An arginine stands amid the helical surface considered here, with acidic side chains nearby and a pair of methionines on a neighbouring helix. The protein is a WXG100 family type VII secretion target from Bacillota, possibly just one domain of it.

Target sequence: MAQIQISSEDVMAYSKQVDAYANEIRTVFNEIESRMYYVESIWQSPASKHFMEEFQTLNPAMMSYLDTLARFSTYLHQTANLYQENEQCLMSHE

The binder is a 124-residue nanobody, numbered sequentially along its chain rather than by an antibody scheme.

Starting design: QVQLVESGGGLVQAGGSLRLSCAASRRGFLFDDMAWFRQAPGKEREFVAKIEISRSITTYGDSVKGRFTISRDNAEYLVYLQMDSLKPEDTAVYYCAAGVNYSYDVSEEEYDYWGQGTQVTVSS

Modelled complex:
């Protein structure tokens, strides 16, 4: 019978790491958007407008990617809570 | 530079409905969650509802639970507040707010972006 050694604290830490990386990705994407917006505001040409429009088509894909990370983080968070509750219940049995 | 603009406020009779909308001034900017707050004259600003955009999780203040619904339209980058069964007590300026960081421990208004507000008046 195989024994898997993973703690509820480890799973919770992974959940928080996924959240932190998602926040960093969002921050970098928003920084890129701001720089693209600035370039478009000073270049003001058909080419710069086209690049900005193309960049904006990435938003739905990025939202979907971040949604996936958020769902995974939520799953880890809930799983860690369930394991912790089960561990406490087993320990509190007389 | 990113601003939120509310719309859809107005005058409505008690028992009626209104839908508020919130749009960002730049469609390419990503927010983590968006919320509605309200402030009646002479009162503190009150949390109404929030939606965690990536998780599609909604949270409501006790005074509006069951009557208000927050939702979003990803294609239009819009967040809505559907307000049903309105009462005179719902009269307030309604503000849209948005944050760019997710935290499980959020218990405060950690919103970096705010709209100018839209007036909702519910007559008896």

Every structure here, and every verdict on whether a change helps, harms or preserves binding, is computed rather than measured. Each variant is built on the working design, the best so far, and compared with it.

## Variant 1: CDR1 and CDR3

Our model estimates that Gly28Asp, Leu30Phe and Tyr102Arg together diminish binding. Neither this variant nor the starting design settles into a reliable position on the target, so contacts cannot explain the decline. The starting design remains the working design.

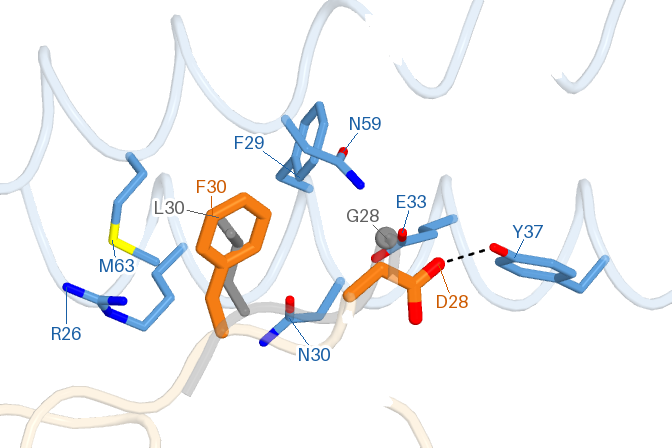
Leu30Phe and Gly28Asp near target Arg26, Phe29 and Asn30, with old side chains gray, new ones orange and target residues blue. Throughout, dashed lines are the polar contacts of just the one model drawn; the text counts only contacts that most of the models share.

## Variant 2: position 104

Predicted affinity following Tyr104Phe turns out about the same. The change removes a hydroxyl from a CDR3 ring, but the binding mode stays uncertain either way. Tyrosine stays.

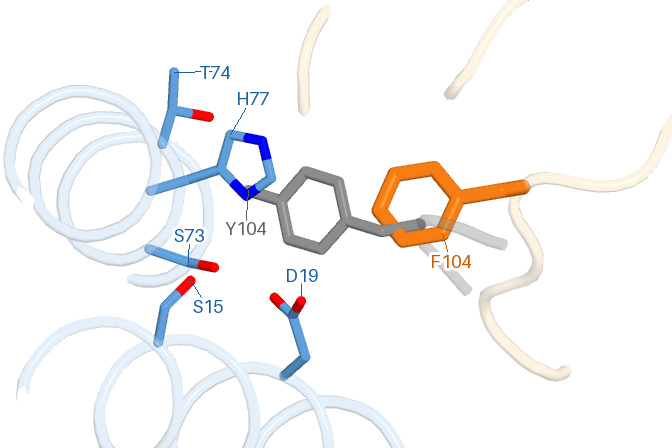
Tyr104Phe with target Ser73, Thr74 and His77.

## Variant 3: position 56

By the model's reckoning, the Ser56Lys variant is a stronger binder than the working design. A well-defined complex now emerges, in which the CDR2 lysine forms a salt bridge with target Asp67. Its long, positive side chain plausibly supplies an anchor that serine could not. This becomes the working design.

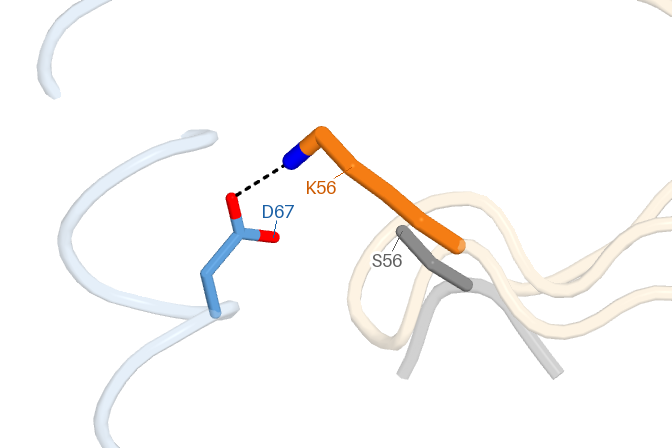
Ser56Lys with target Asp67.

## Variant 4: positions 26, 28 and 29

For the Arg26His, Gly28Leu and Phe29His variant, binding probably deteriorates sharply. In the working design's CDR1, Arg26 pairs with target Glu33, hydrogen-bonds to Ser34 and rests against Tyr37. Binder Gly28 grazes the surface, and binder Phe29 lies against target Asn30. The variant has no dependable placement. Lost charge or added bulk could be responsible, but the changes cannot be separated, and all are dropped.

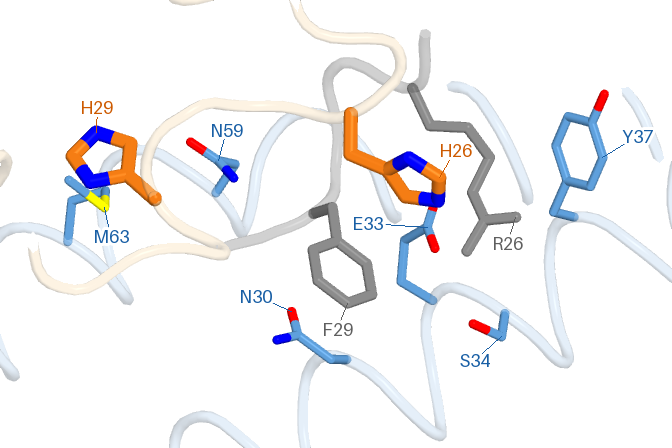
Phe29His and Arg26His, overlaid on the earlier pose, with target Asn30, Glu33 and Tyr37.

## Variant 5: position 102

Our model estimates that Tyr102Ser leaves binding essentially unchanged. The CDR3 tyrosine lies against target Asp19 and makes a backbone hydrogen bond to Asn23, whereas serine has no lasting contact. Other contacts shift, perhaps in compensation: binder Asn101 gains a hydrogen bond to target Arg26 as Val100 trades its own for packing. The ring looks dispensable, but without a gain it stays.

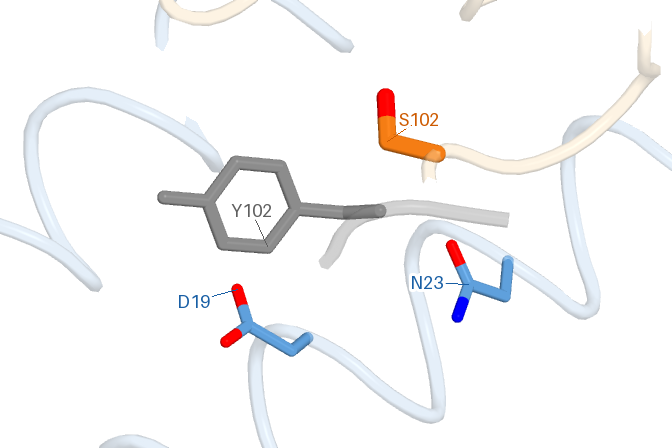
Tyr102Ser with target Asp19 and Asn23.

## Variant 6: position 32

Predicted affinity following Asp32Trp turns out much lower. This CDR1 aspartate nestles against target Arg26 and forms a salt bridge with it. Tryptophan is bulky and neutral, and the model can no longer place the binder reliably, suggesting that the charge pair matters. Aspartate is retained.

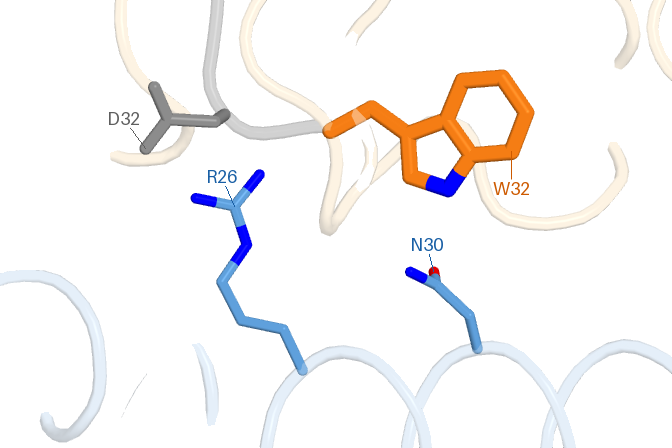
Asp32Trp with target Arg26 and Asn30.

## Variant 7: position 54

By the model's reckoning, the Ser54Lys variant is a far weaker binder. The CDR2 serine sits against target Asp67 and hydrogen-bonds to it. Lysine might seem a natural partner for that acid, yet the complex becomes uncertain. It may be too long for this spot, or be repelled by nearby target Arg26. It is rejected.

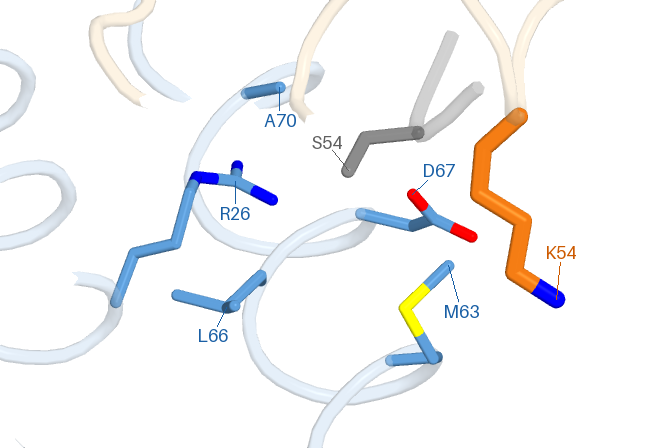
Ser54Lys with target Arg26, Leu66 and Asp67.

## Variant 8: position 31

For the Phe31Tyr variant, binding probably deteriorates. The CDR1 phenylalanine only brushes target Arg26, yet adding a hydroxyl leaves no reliable binding mode. So light a contact does not explain the result. The change is discarded.

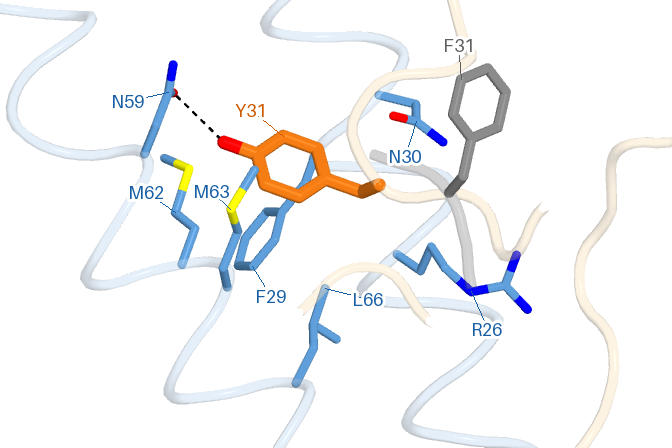
Phe31Tyr with target Arg26, Met63 and Leu66.

## Variant 9: positions 31 and 54

Our model estimates that Phe31Tyr with Ser54Val greatly diminishes binding. The placement is again uncertain, and the drop exceeds that of Phe31Tyr alone. Valine thus seems to add a cost, perhaps because it cannot reproduce serine's hydrogen bond to target Asp67. Neither change is kept.

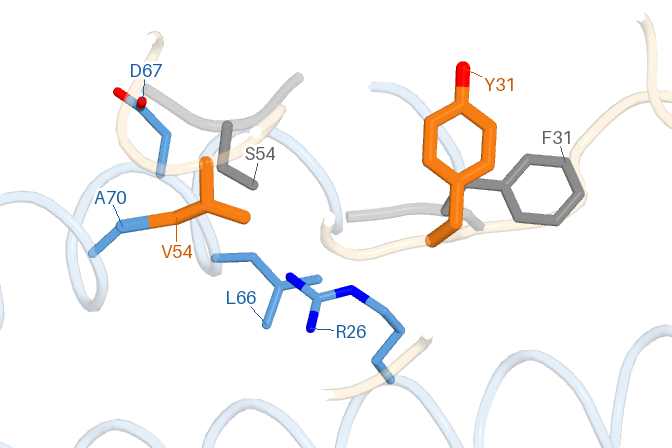
Ser54Val and Phe31Tyr with target Arg26, Leu66 and Asp67.

## Variant 10: positions 31, 56 and 102

Predicted affinity following Phe31Trp, Lys56Arg and Tyr102Asp turns out far lower, with no well-defined complex. Arginine preserves the charge that pairs with target Asp67 but alters its geometry, while the new aspartate replaces a ring lying against target Asp19. Repulsion between those acids is one possible cause, though no change is isolated. The working design stands.

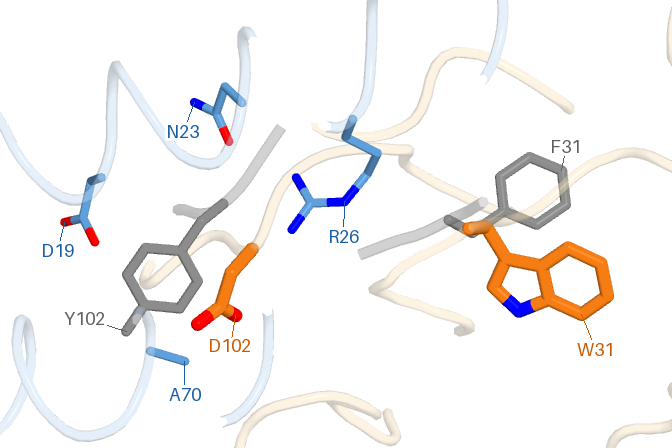
Tyr102Asp and Phe31Trp, overlaid on the earlier pose, with target Asp19, Asn23 and Arg26.

## Variant 11: position 29

By the model's reckoning, the Phe29Asp variant is a much weaker binder. The binder's ring covers target Asn30, and without it the placement becomes unreliable. Aspartate offers less packing surface and brings negative charge near target Glu33, either of which could hurt. Phenylalanine remains.

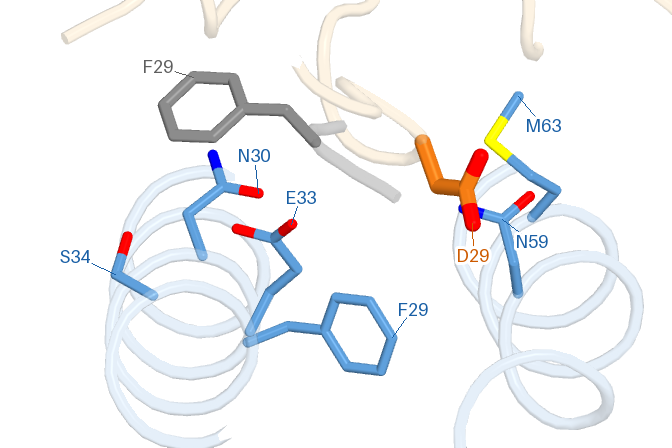
Phe29Asp, overlaid on the earlier pose, with target Asn30, Glu33 and Ser34.

## Variant 12: positions 32, 102 and 104

For the Asp32Trp, Tyr102Asn and Tyr104Asn variant, binding probably deteriorates severely. It removes the acid paired with target Arg26 and the rings resting on target Asp19 and His77, and no clear complex remains. Asp32Trp is very damaging alone, so we learn little about the asparagines. Nothing carries forward.

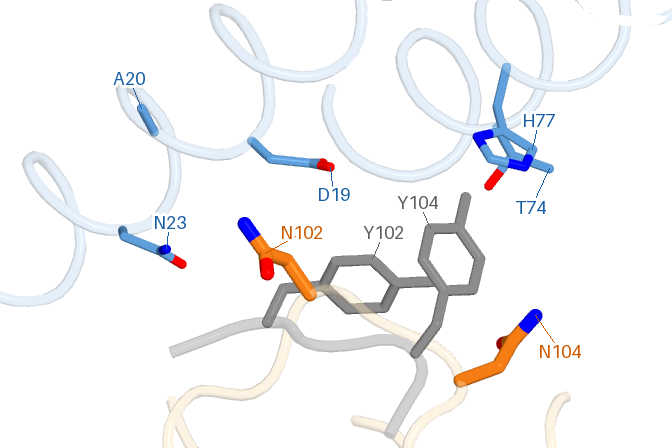
Tyr102Asn and Tyr104Asn, overlaid on the earlier pose, with target Asp19, Asn23 and His77.

## Variant 13: position 54

Our model estimates that Ser54Asn boosts binding. Asparagine keeps the hydrogen bond to target Asp67, adds one to target Arg26, and packs against Leu66 instead of Asp67. An amide can donate to an acid while accepting from an arginine, which may explain why it suits this spot better than lysine or valine. Asn54 joins the working design.

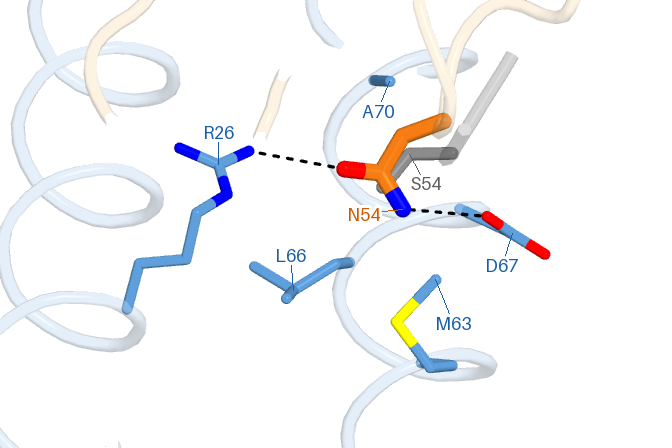
Ser54Asn with target Arg26, Leu66 and Asp67.

## Variant 14: positions 53, 101 and 102

Predicted affinity following Ile53Tyr, Asn101Ile and Tyr102Phe turns out roughly unchanged. In CDR2, tyrosine settles against target Met63, which isoleucine only skims. The CDR3 replacements preserve the contacts with target Asp19 and Asn23. Binder Val100 gains packing on target Arg26, while framework Tyr77 loses its packing on target Asn59. These shifts may cancel, and the changes are not adopted.

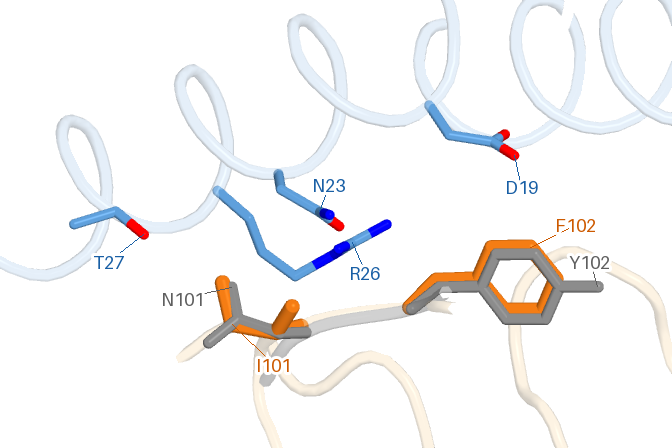
Tyr102Phe and Asn101Ile with target Asp19, Asn23 and Thr27.

## Variant 15: position 100

By the model's reckoning, the Val100Asp variant is a far weaker binder. This CDR3 valine hydrogen-bonds to target Arg26 through its backbone. An acid near an arginine sounds attractive, but the complex loses definition. Aspartate may disturb the loop shape that presents the backbone. Valine stays.

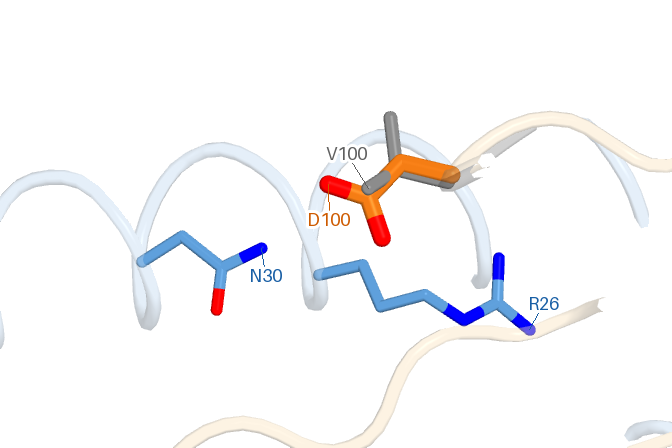
Val100Asp, overlaid on the earlier pose, with target Arg26 and Asn30.

## Variant 16: positions 31 and 101

For the Phe31Trp and Asn101Arg variant, binding probably improves. Tryptophan brushes target Met63 as well as Arg26, and arginine packs on target Asn23 as asparagine does. Binder Phe29 gains packing on target Glu33 and a backbone hydrogen bond to Asn59, and binder Leu30 reaches target Leu66. Meanwhile, binder Arg26 lets go of target Ser34, and binder Tyr77 of target Asn59. A better-seated CDR1 may account for the gain, though neither change can take the credit alone. Both are carried forward.

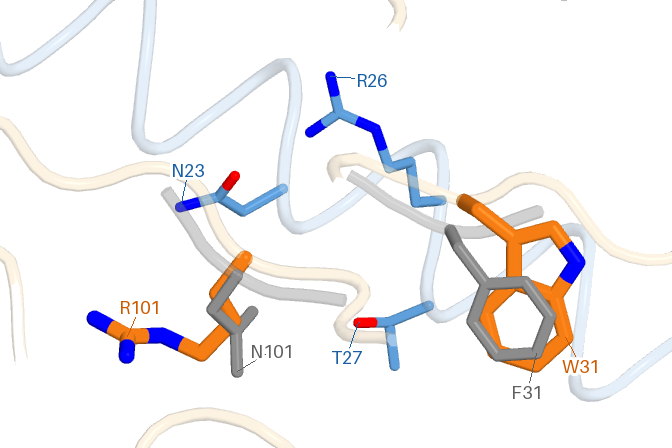
Asn101Arg and Phe31Trp with target Asn23, Arg26 and Thr27.

## Variant 17: positions 30, 55 and 102

Our model estimates that Leu30Asn, Arg55Val and Tyr102Asn together sharply diminish binding. Binder Leu30 nestles among target Arg26, Phe29, Met62, Met63 and Leu66, a largely oily patch. In CDR2, Arg55 pairs with target Asp19, lies against Ala70 and hydrogen-bonds to Thr74. The variant cannot be placed reliably. Since position 102 tolerates serine earlier, the other changes are likelier causes, but all are dropped.

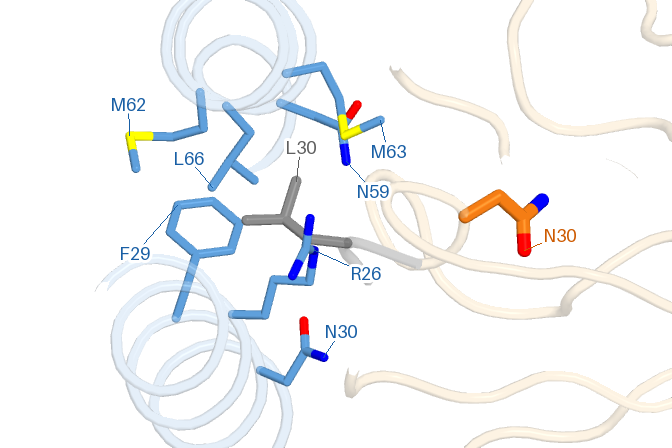
Leu30Asn, overlaid on the earlier pose, with target Phe29, Met62, Met63 and Leu66.

## Variant 18: positions 26, 30 and 104

Predicted affinity following Arg26His, Leu30Tyr and Tyr104Asp turns out much lower, and the binding mode is again uncertain. The changes replace the binder's partner for target Glu33, the leucine in the oily patch and the ring against target His77. Tyrosine may fit that patch poorly, but any of the changes could contribute. None is kept.

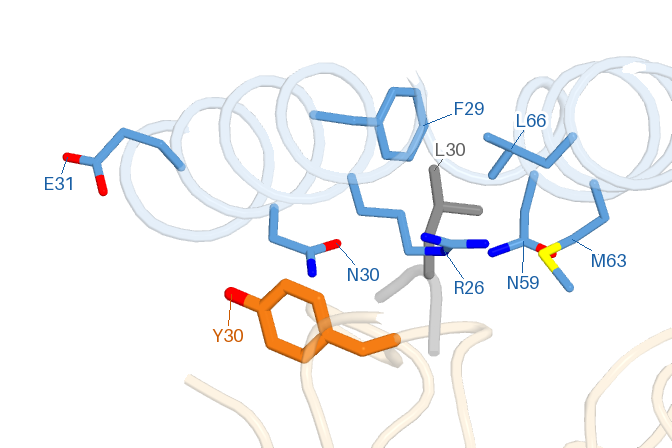
Leu30Tyr, overlaid on the earlier pose, with target Arg26, Phe29 and Met63.

## Variant 19: positions 26, 33 and 99

By the model's reckoning, the Arg26Lys, Asp33Ala and Gly99Arg variant is a stronger binder than the working design. Lysine keeps the packing on target Tyr37 but gives up the salt bridge to Glu33. Binder positions 33 (CDR1) and 99 (CDR3) make no lasting target contact before or after. Binder Arg27 gains a backbone hydrogen bond to target Tyr37, and binder Phe29 spreads onto Ser34 and Tyr37. The Phe29 bond to target Asn59 and the Leu30 contact with target Leu66 disappear. The benefit may come from reshaped loops, and no single change can be credited. All are kept.

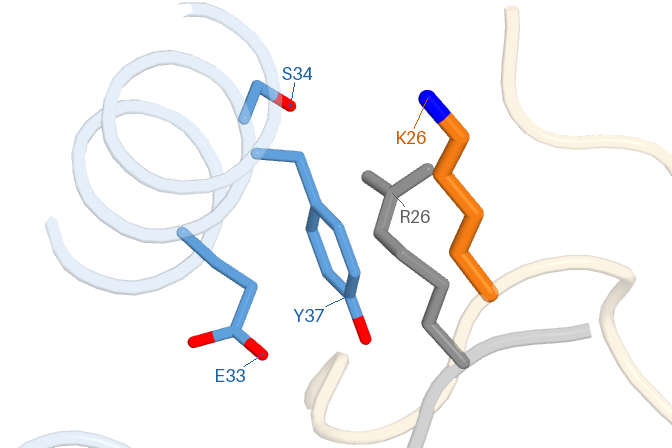
Arg26Lys with target Glu33, Ser34 and Tyr37.

## What the predictions favor

The best design carries Arg26Lys, Phe31Trp, Asp33Ala, Ser54Asn, Ser56Lys, Gly99Arg and Asn101Arg. It is predicted to bind far better than the starting design, through a confidently modelled interface.

Final design: QVQLVESGGGLVQAGGSLRLSCAASKRGFLWDAMAWFRQAPGKEREFVAKIEINRKITTYGDSVKGRFTISRDNAEYLVYLQMDSLKPEDTAVYYCAARVRYSYDVSEEEYDYWGQGTQVTVSS

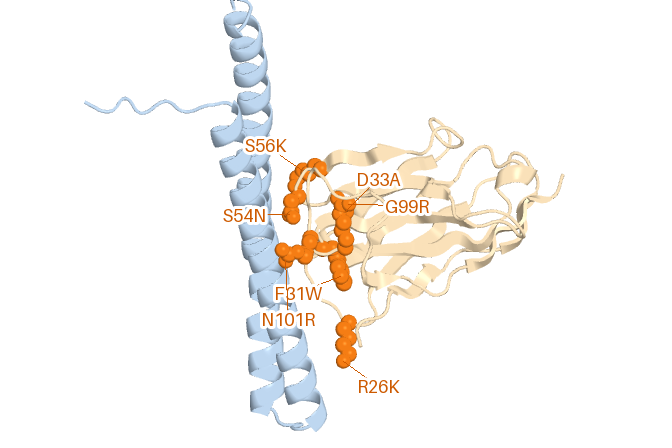
The whole final complex, with the target pale blue, the binder pale orange and side chains that differ from the start as orange spheres.

The predictions favor surrounding target Arg26 with an acid at binder position 32, an amide at 54 that also reaches target Asp67, and the backbone and compact side chain of Val100. They favor lysine at 56 for Asp67. In the final model, other charged partners extend the interface: binder Arg55 meets target Asp19, Arg101 meets Glu24, and Asp105 meets Lys16.

CDR1 supplies much of the packing, with an aromatic ring at 29 across target Asn30 to Tyr37, and leucine at 30 against target Phe29, Met62 and Met63. Binder position 102 is more forgiving, accepting serine or, alongside other changes, phenylalanine.

The predictions disfavor aspartate at binder positions 29 and 100, tyrosine at 31, tryptophan at 32, and lysine or probably valine at 54. An opposite charge nearby is not enough: the side chain also appears to need the right length and shape for its place.